User: A tyrosine flanked by two prolines marks this site on the target, the tail assembly chaperone E/41/14-like protein from Hyphomicrobiales.

Target sequence: MTTVTLSKPISHGDKEITSLTFHEPTVGDLIAGETVGGASKTGQVAATLAAMADIPYPVFKTISARDFIRIDRDTKDLVGNVEQDGTK

Starting minibinder: MSLAELTTVIRRIIRAVRGGFPVKPVHFVVEFAIWEARELATDGEVEEAAAEVDREARAFRRGTPRERRRLVRALRRLKALVDREDRRERAAQ

Computed backbone of the complex, before any changes:
């Protein structure tokens, strides 16, 4: 598990979220991200991360881009960090 | 997100639930559909259908065939009403 403190807190209803804890995804979490994340890779990655953090995807979408980039980097070990980028 | 895109997402969710998708990720994707339906749609019947999906999702605890059938039935009704609102908005343009 990985816990990330947000530089800019987000809101879920009346609650303020200042940190997120990410679990290792199951295949179900990956498919859930593909199901709701839309056509873009960024959307699918974000939706998968929301599933890993056990928060609604619309809530996760309100994080700052800086926090998202940090989260994506810091959670690589949970999802595997050998994904090929567009350079191949 | 558009109403047309939401219709597509709900169709995928229905396929996943019928296909035996595990309980926890079912809750995740269904909650998204409810949220987006309430955000995007203005029709009171869509709100009623979203509430029905919410109730069936709460009852979806073990992923039994009966639980799956009930949730799918509610999702199909929501999808039909979202699709209807999408078509009505397109016709008004």
């Amino acid at each position: 598990m990985t816990t990330v403190t947000l530089s800019k807190p987000i809101s879920h209803g009346d609650k303020e979220i200042t940190s997120l804890t990410f679990h290792e995804p199951t295949v179900g979490d990956l498919i859930a991200g593909e199901t709701v994340g839309g056509a873009s890779k960024t959307g699918q990655v974000a939706a998968t991360l929301a599933a890993m953090a056990d928060i609604p995807y619309p809530v996760f979408k309100t994080i700052s881009a800086r926090d998202f980039i940090r989260i994506d980097r810091d959670t690589k070990d949970l999802v595997g960090n050998v994904e090929q980028d567009g350079t191949k | 997100m558009s109403l047309a895109e939401l219709t597509t997402v709900i169709r995928r969710i229905i396929r996943a639930v019928r296909g035996g998708f595990p309980v926890k990720p079912v809750h995740f994707v269904v909650e998204f559909a409810i949220w987006e339906a309430r955000e995007l749609a203005t029709d009171g019947e869509v709100e009623e259908a979203a509430a029905e999906v919410d109730r069936e999702a709460r009852a979806f605890r073990r992923g039994t065939p009966r639980e799956r059938r009930r949730l799918v039935r509610a999702l199909r009704r929501l999808k039909a009403l979202v699709d209807r609102e999408d078509r009505r908005e397109r016709a008004a343009q």

How should I read the results?

Expert: Structures and binding outcomes alike are computed, not measured. Each design is compared with the baseline, the best so far.

User: Claim: V29Q binds better than the starting baseline. Agree?

Expert: Disagree; it is predicted to bind worse. Binder Val29, in helix 2, rests against target Ala32, Thr35 and Val36. Glutamine keeps those contacts and hydrogen-bonds to Thr35, but that may not repay burying a polar group.

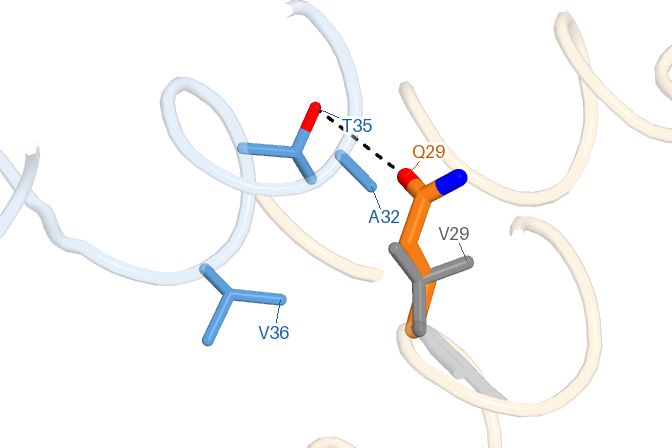
V29Q beside target Ala32, Thr35 and Val36, with the old side chain gray, the new orange and target residues blue. Each close-up shows one of several predicted models, with close polar atoms joined by dashes; only those that persist from model to model count as bonds in the text.

User: Would R12V+F21M+F28Y make the complex more or less stable?

Expert: Far less stable, by prediction. Binder Arg12 grazes target Glu34 and Thr35, loop residue Phe21 covers Gly28, Ile31 and Ala32, and Phe28 lies on Ala32, Ala50 and Ala51. No reliable pose emerges. A hydroxyl may suit those alanines poorly, but no edit is isolated.

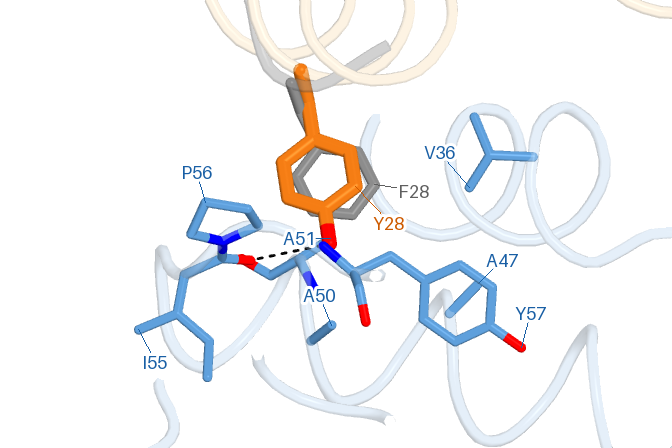
F28Y near target Ala50, Ala51 and Tyr57.

User: Would you keep F32R or drop it?

Expert: Drop it; predicted binding suffers greatly. Binder Phe32 nestles against target Val36, Tyr57 and Pro58. Arginine leaves the docking uncertain, plausibly because it brings charge to a nonpolar patch.

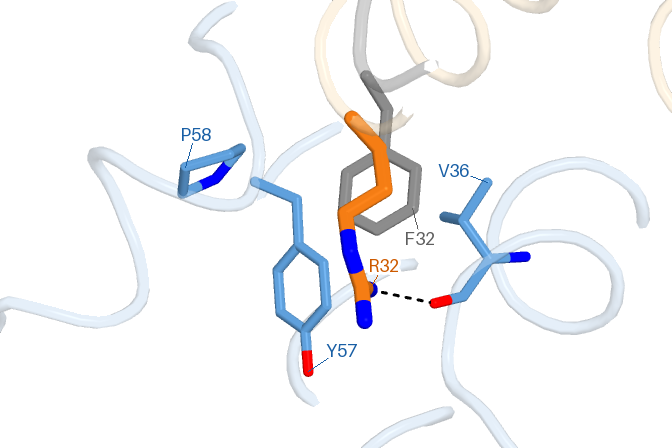
F32R with target Val36, Tyr57 and Pro58.

User: Characterise the effect of F21W+F32W+E36N.

Expert: Strongly unfavourable for predicted binding. Both interface phenylalanines grow, and binder Glu36, which skims target Pro58 and Lys61, loses its charge. Crowding is possible, but without a trustworthy pose the cause stays open.

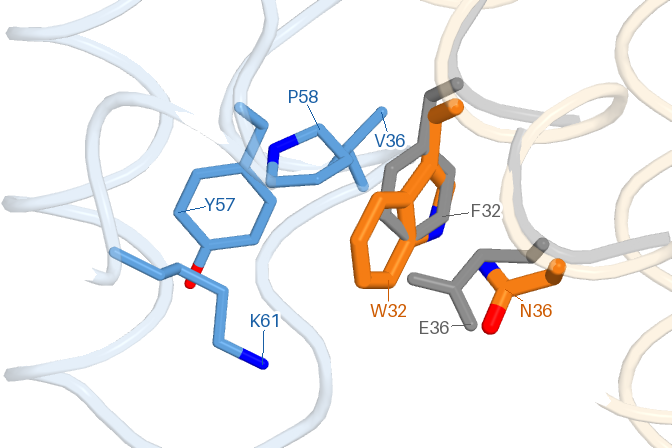
F32W+E36N near target Tyr57, Pro58 and Lys61.

User: Would P25M strengthen the grip?

Expert: No, the modelled grip weakens. Binder Pro25, early in helix 2, touches target Gly28, as does methionine. The contacts don't explain the loss.

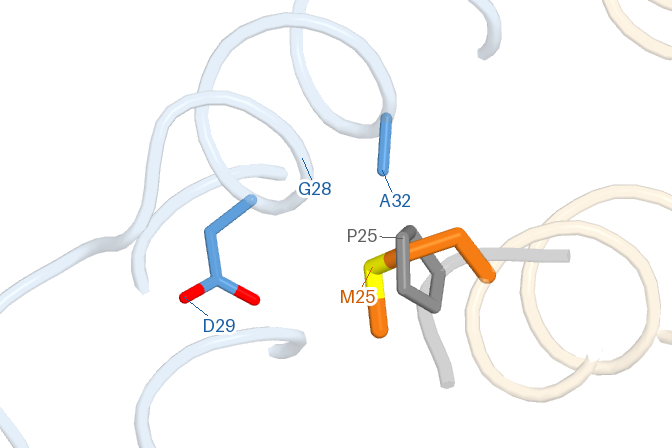
P25M beside target Gly28, Asp29 and Ala32.

User: Is V29Y an improvement or a regression?

Expert: A large predicted regression. Valine's fit against target Ala32, Thr35 and Val36 gives way to an uncertain pose. Together with the glutamine result, this suggests a spot for something compact and nonpolar.

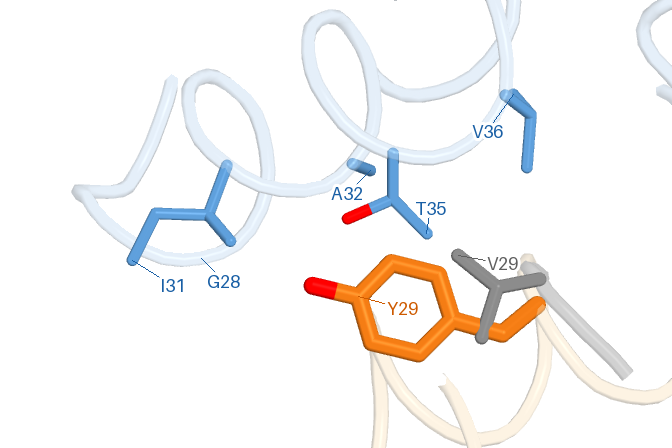
V29Y with target Ala32, Thr35 and Val36.

User: Claim: R12K+W35H+E48A beats the baseline. Agree?

Expert: Agree; it is predicted to bind better and becomes the baseline. Binder Trp35 spans target Pro56, Pro58 and Val59, while the smaller histidine meets only Pro58. Lys12 grazes Thr35, and position 48, in helix 3, makes no lasting contact either way. The contacts don't explain the gain, and no single edit can take credit.

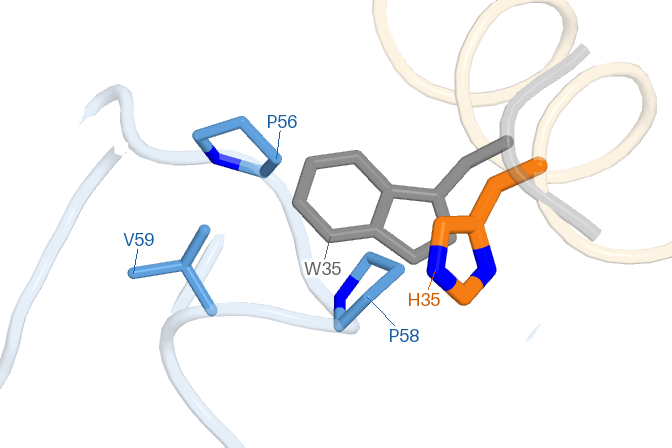
W35H with target Pro56, Pro58 and Val59.

User: Is the complex more or less stable with F32A?

Expert: Much less stable, as modelled. Alanine still reaches target Val36 but loses Tyr57 and Pro58, probably leaving the ring's space unfilled.

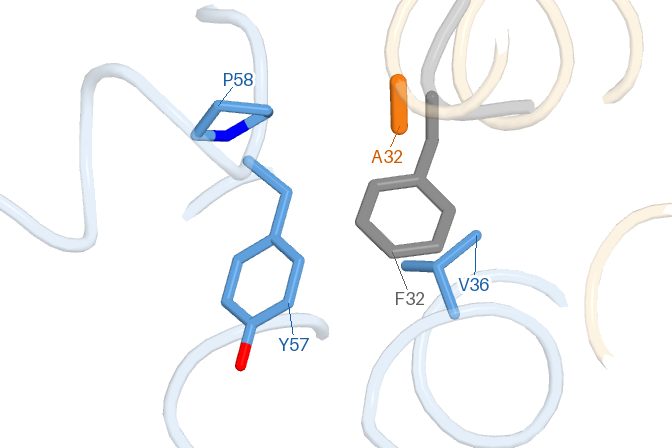
F32A with target Val36, Tyr57 and Pro58.

User: Keep or drop F21L?

Expert: Keep it; predicted binding improves, so it joins the baseline. Leucine retains target Gly28 and Ile31 and gives up Ala32. A branched hydrophobic side chain may fit here more comfortably than a rigid ring.

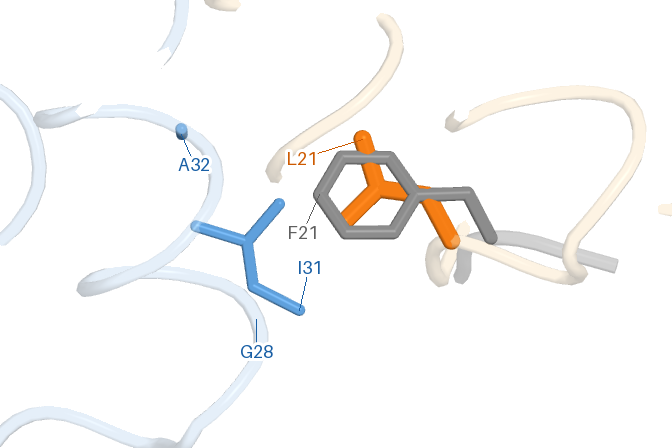
F21L beside target Gly28, Ile31 and Ala32.

User: How would you characterise T7V?

Expert: Neutral; predicted binding is essentially unaltered, and the baseline stays. Neither residue at this helix 1 position steadily touches the target.

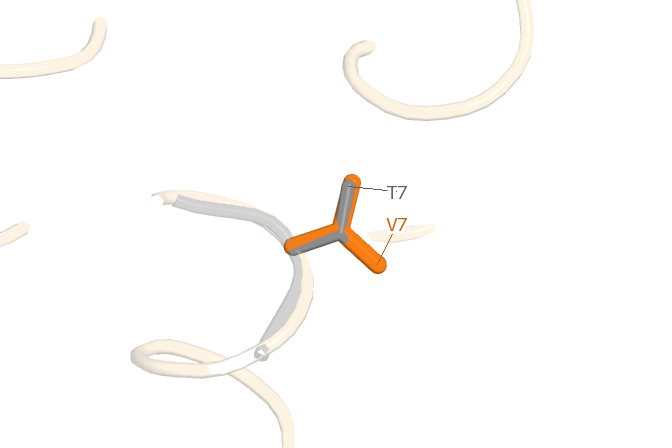
T7V, with no target residue close enough to draw.

User: Would K12Q+I13V+L21N tighten the hold?

Expert: No, it is expected to loosen greatly. Binder positions 12 and 13 still brush target Thr35, and Phe28 gains Val36, but Asn21 only skims Gly28 and Ile31, where leucine sat firmly. Lost hydrophobic packing is a plausible cause, though the edits aren't separated.

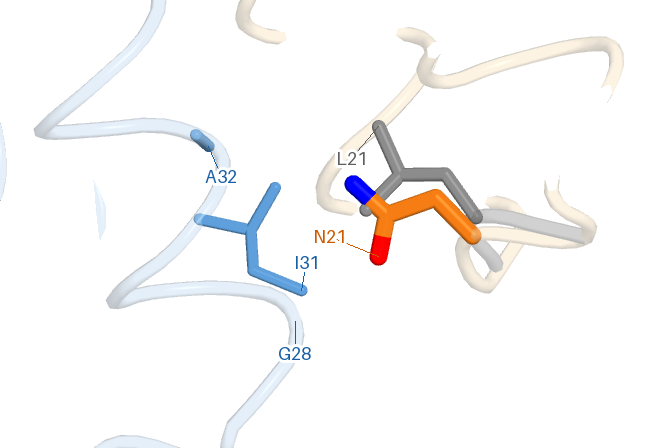
L21N beside target Gly28, Ile31 and Ala32.

User: Is F28R+T42S+R66E a step forward or back?

Expert: A long step back in predicted binding, with no dependable pose. In the baseline, binder Phe28 contacts target Ala32, Ala50, Ala51 and Tyr57, whereas Thr42 and Arg66 have no steady partners. Charge on that nonpolar surface is the likeliest culprit, though unproven.

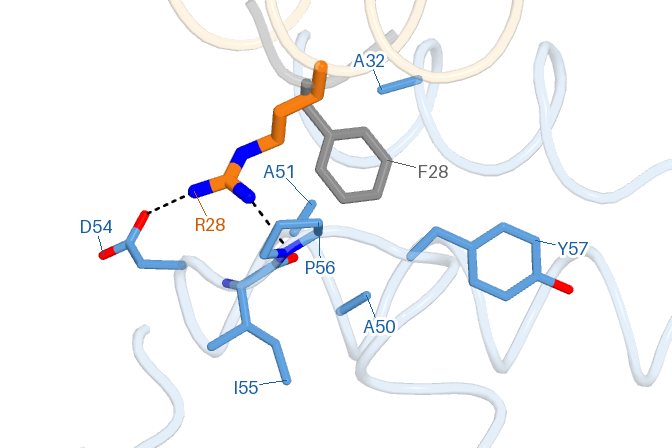
F28R near target Ala32, Ala50, Ala51 and Tyr57.

User: Claim: L21V+P25E+F32L is the better binder. Agree?

Expert: Disagree; it is predicted to be far worse and finds no convincing placement. The binder's side chains facing target Ile31 and Tyr57 shrink, and an acid arrives near target Asp29. Lost packing or repulsion could each contribute.

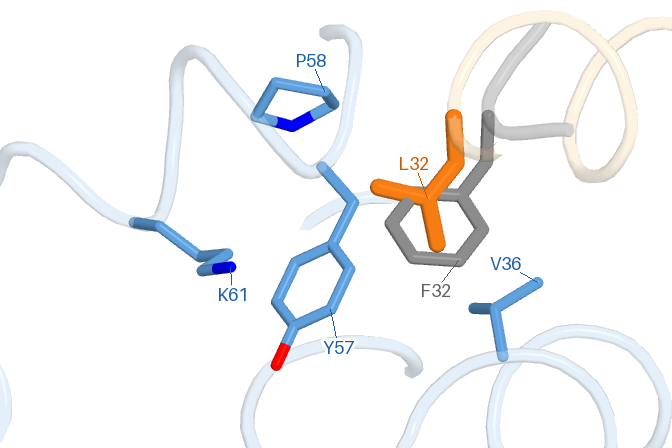
F32L with target Val36, Tyr57 and Pro58.

User: Would P25N make the complex more or less stable?

Expert: More stable, by prediction, making this the new baseline. Asparagine keeps proline's contact with target Gly28 and hydrogen-bonds to its backbone and to Asp29. Binder Lys24 gains a salt bridge to Asp29, while Leu21 loses Gly28. A short polar side chain seems to make bonds here that methionine cannot.

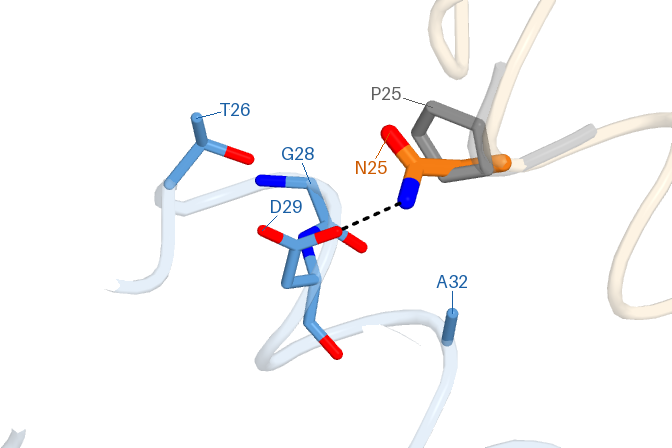
P25N beside target Thr26, Gly28 and Asp29.

User: Would you keep A16L+F32A+V72A?

Expert: Either way; predicted binding hardly shifts, so the baseline stays. Binder Ala16 only grazes target Ile31, but leucine settles onto Ile31 and Thr35. Ala32 in the binder again loses target Tyr57 and Pro58, and position 72 has no steady contact. Binder Glu36 gains a salt bridge to Lys61 and Phe28 reaches Val36, while Leu21 loses Ile31 and Val29 loses Thr35. F32A alone was very costly on an earlier baseline, so the new contacts may compensate.

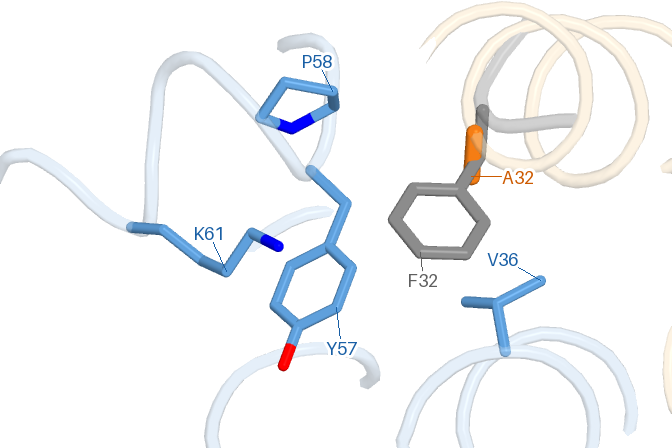
F32A with target Val36, Tyr57, Pro58 and Lys61.

User: Characterise the effect of N25R.

Expert: Unfavourable; predicted binding suffers. Arginine forms salt bridges with target Asp29 and Asp54 and hydrogen-bonds to Ala51's backbone. But the bond to Gly28's backbone disappears, and binder Lys24 loses His23 and Asp29. The long side chain may compete with its neighbour.

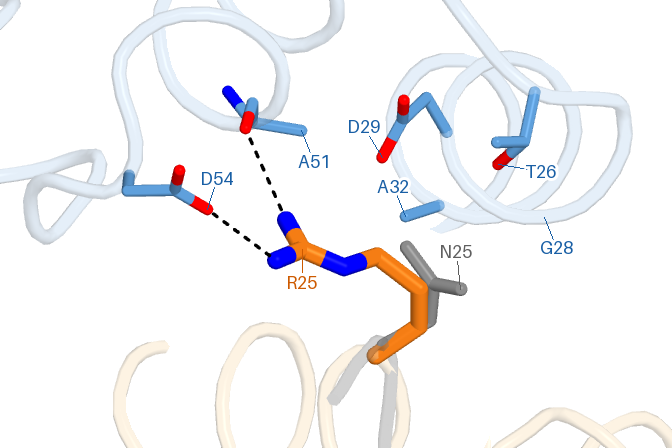
N25R near target Gly28, Asp29, Ala51 and Asp54.

User: Which design is best overall?

Expert: The one carrying R12K+F21L+P25N+W35H+E48A, predicted to bind far better than the start, with a confidently modelled interface.

Its sequence: MSLAELTTVIRKIIRAVRGGLPVKNVHFVVEFAIHEARELATDGEVEAAAAEVDREARAFRRGTPRERRRLVRALRRLKALVDREDRRERAAQ

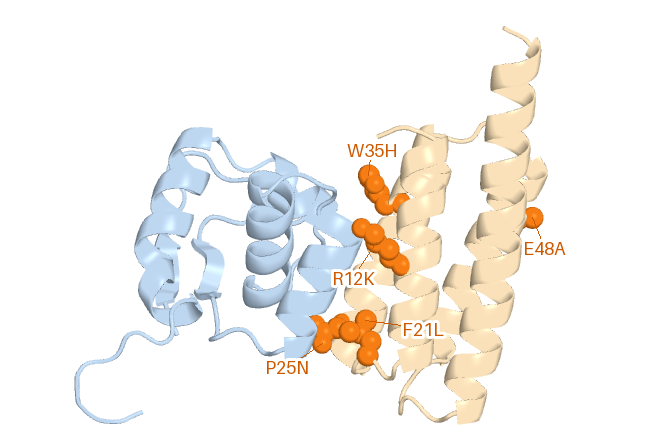
The whole final complex, target pale blue and binder pale orange, with side chains that differ from the start as orange spheres.

User: What does this target want from a binder?

Expert: The predictions favour a nonpolar face on helix 2: Phe28 over the target's alanines and Tyr57, compact Val29 against Ala32, Thr35 and Val36, and Phe32 against Val36, Tyr57 and Pro58, though other changes may offset losing that last ring. Beside this face, they favour leucine at binder position 21 for target Ile31, and asparagine at 25 for Gly28 and Asp29, with Lys24 engaging His23, Asp29 and Asp54. Histidine serves at binder position 35, though it is never tested alone.

They disfavour charge in the nonpolar centre, bulky or polar residues at binder position 29, and long side chains at 25. Added bonds alone do not guarantee better predicted binding.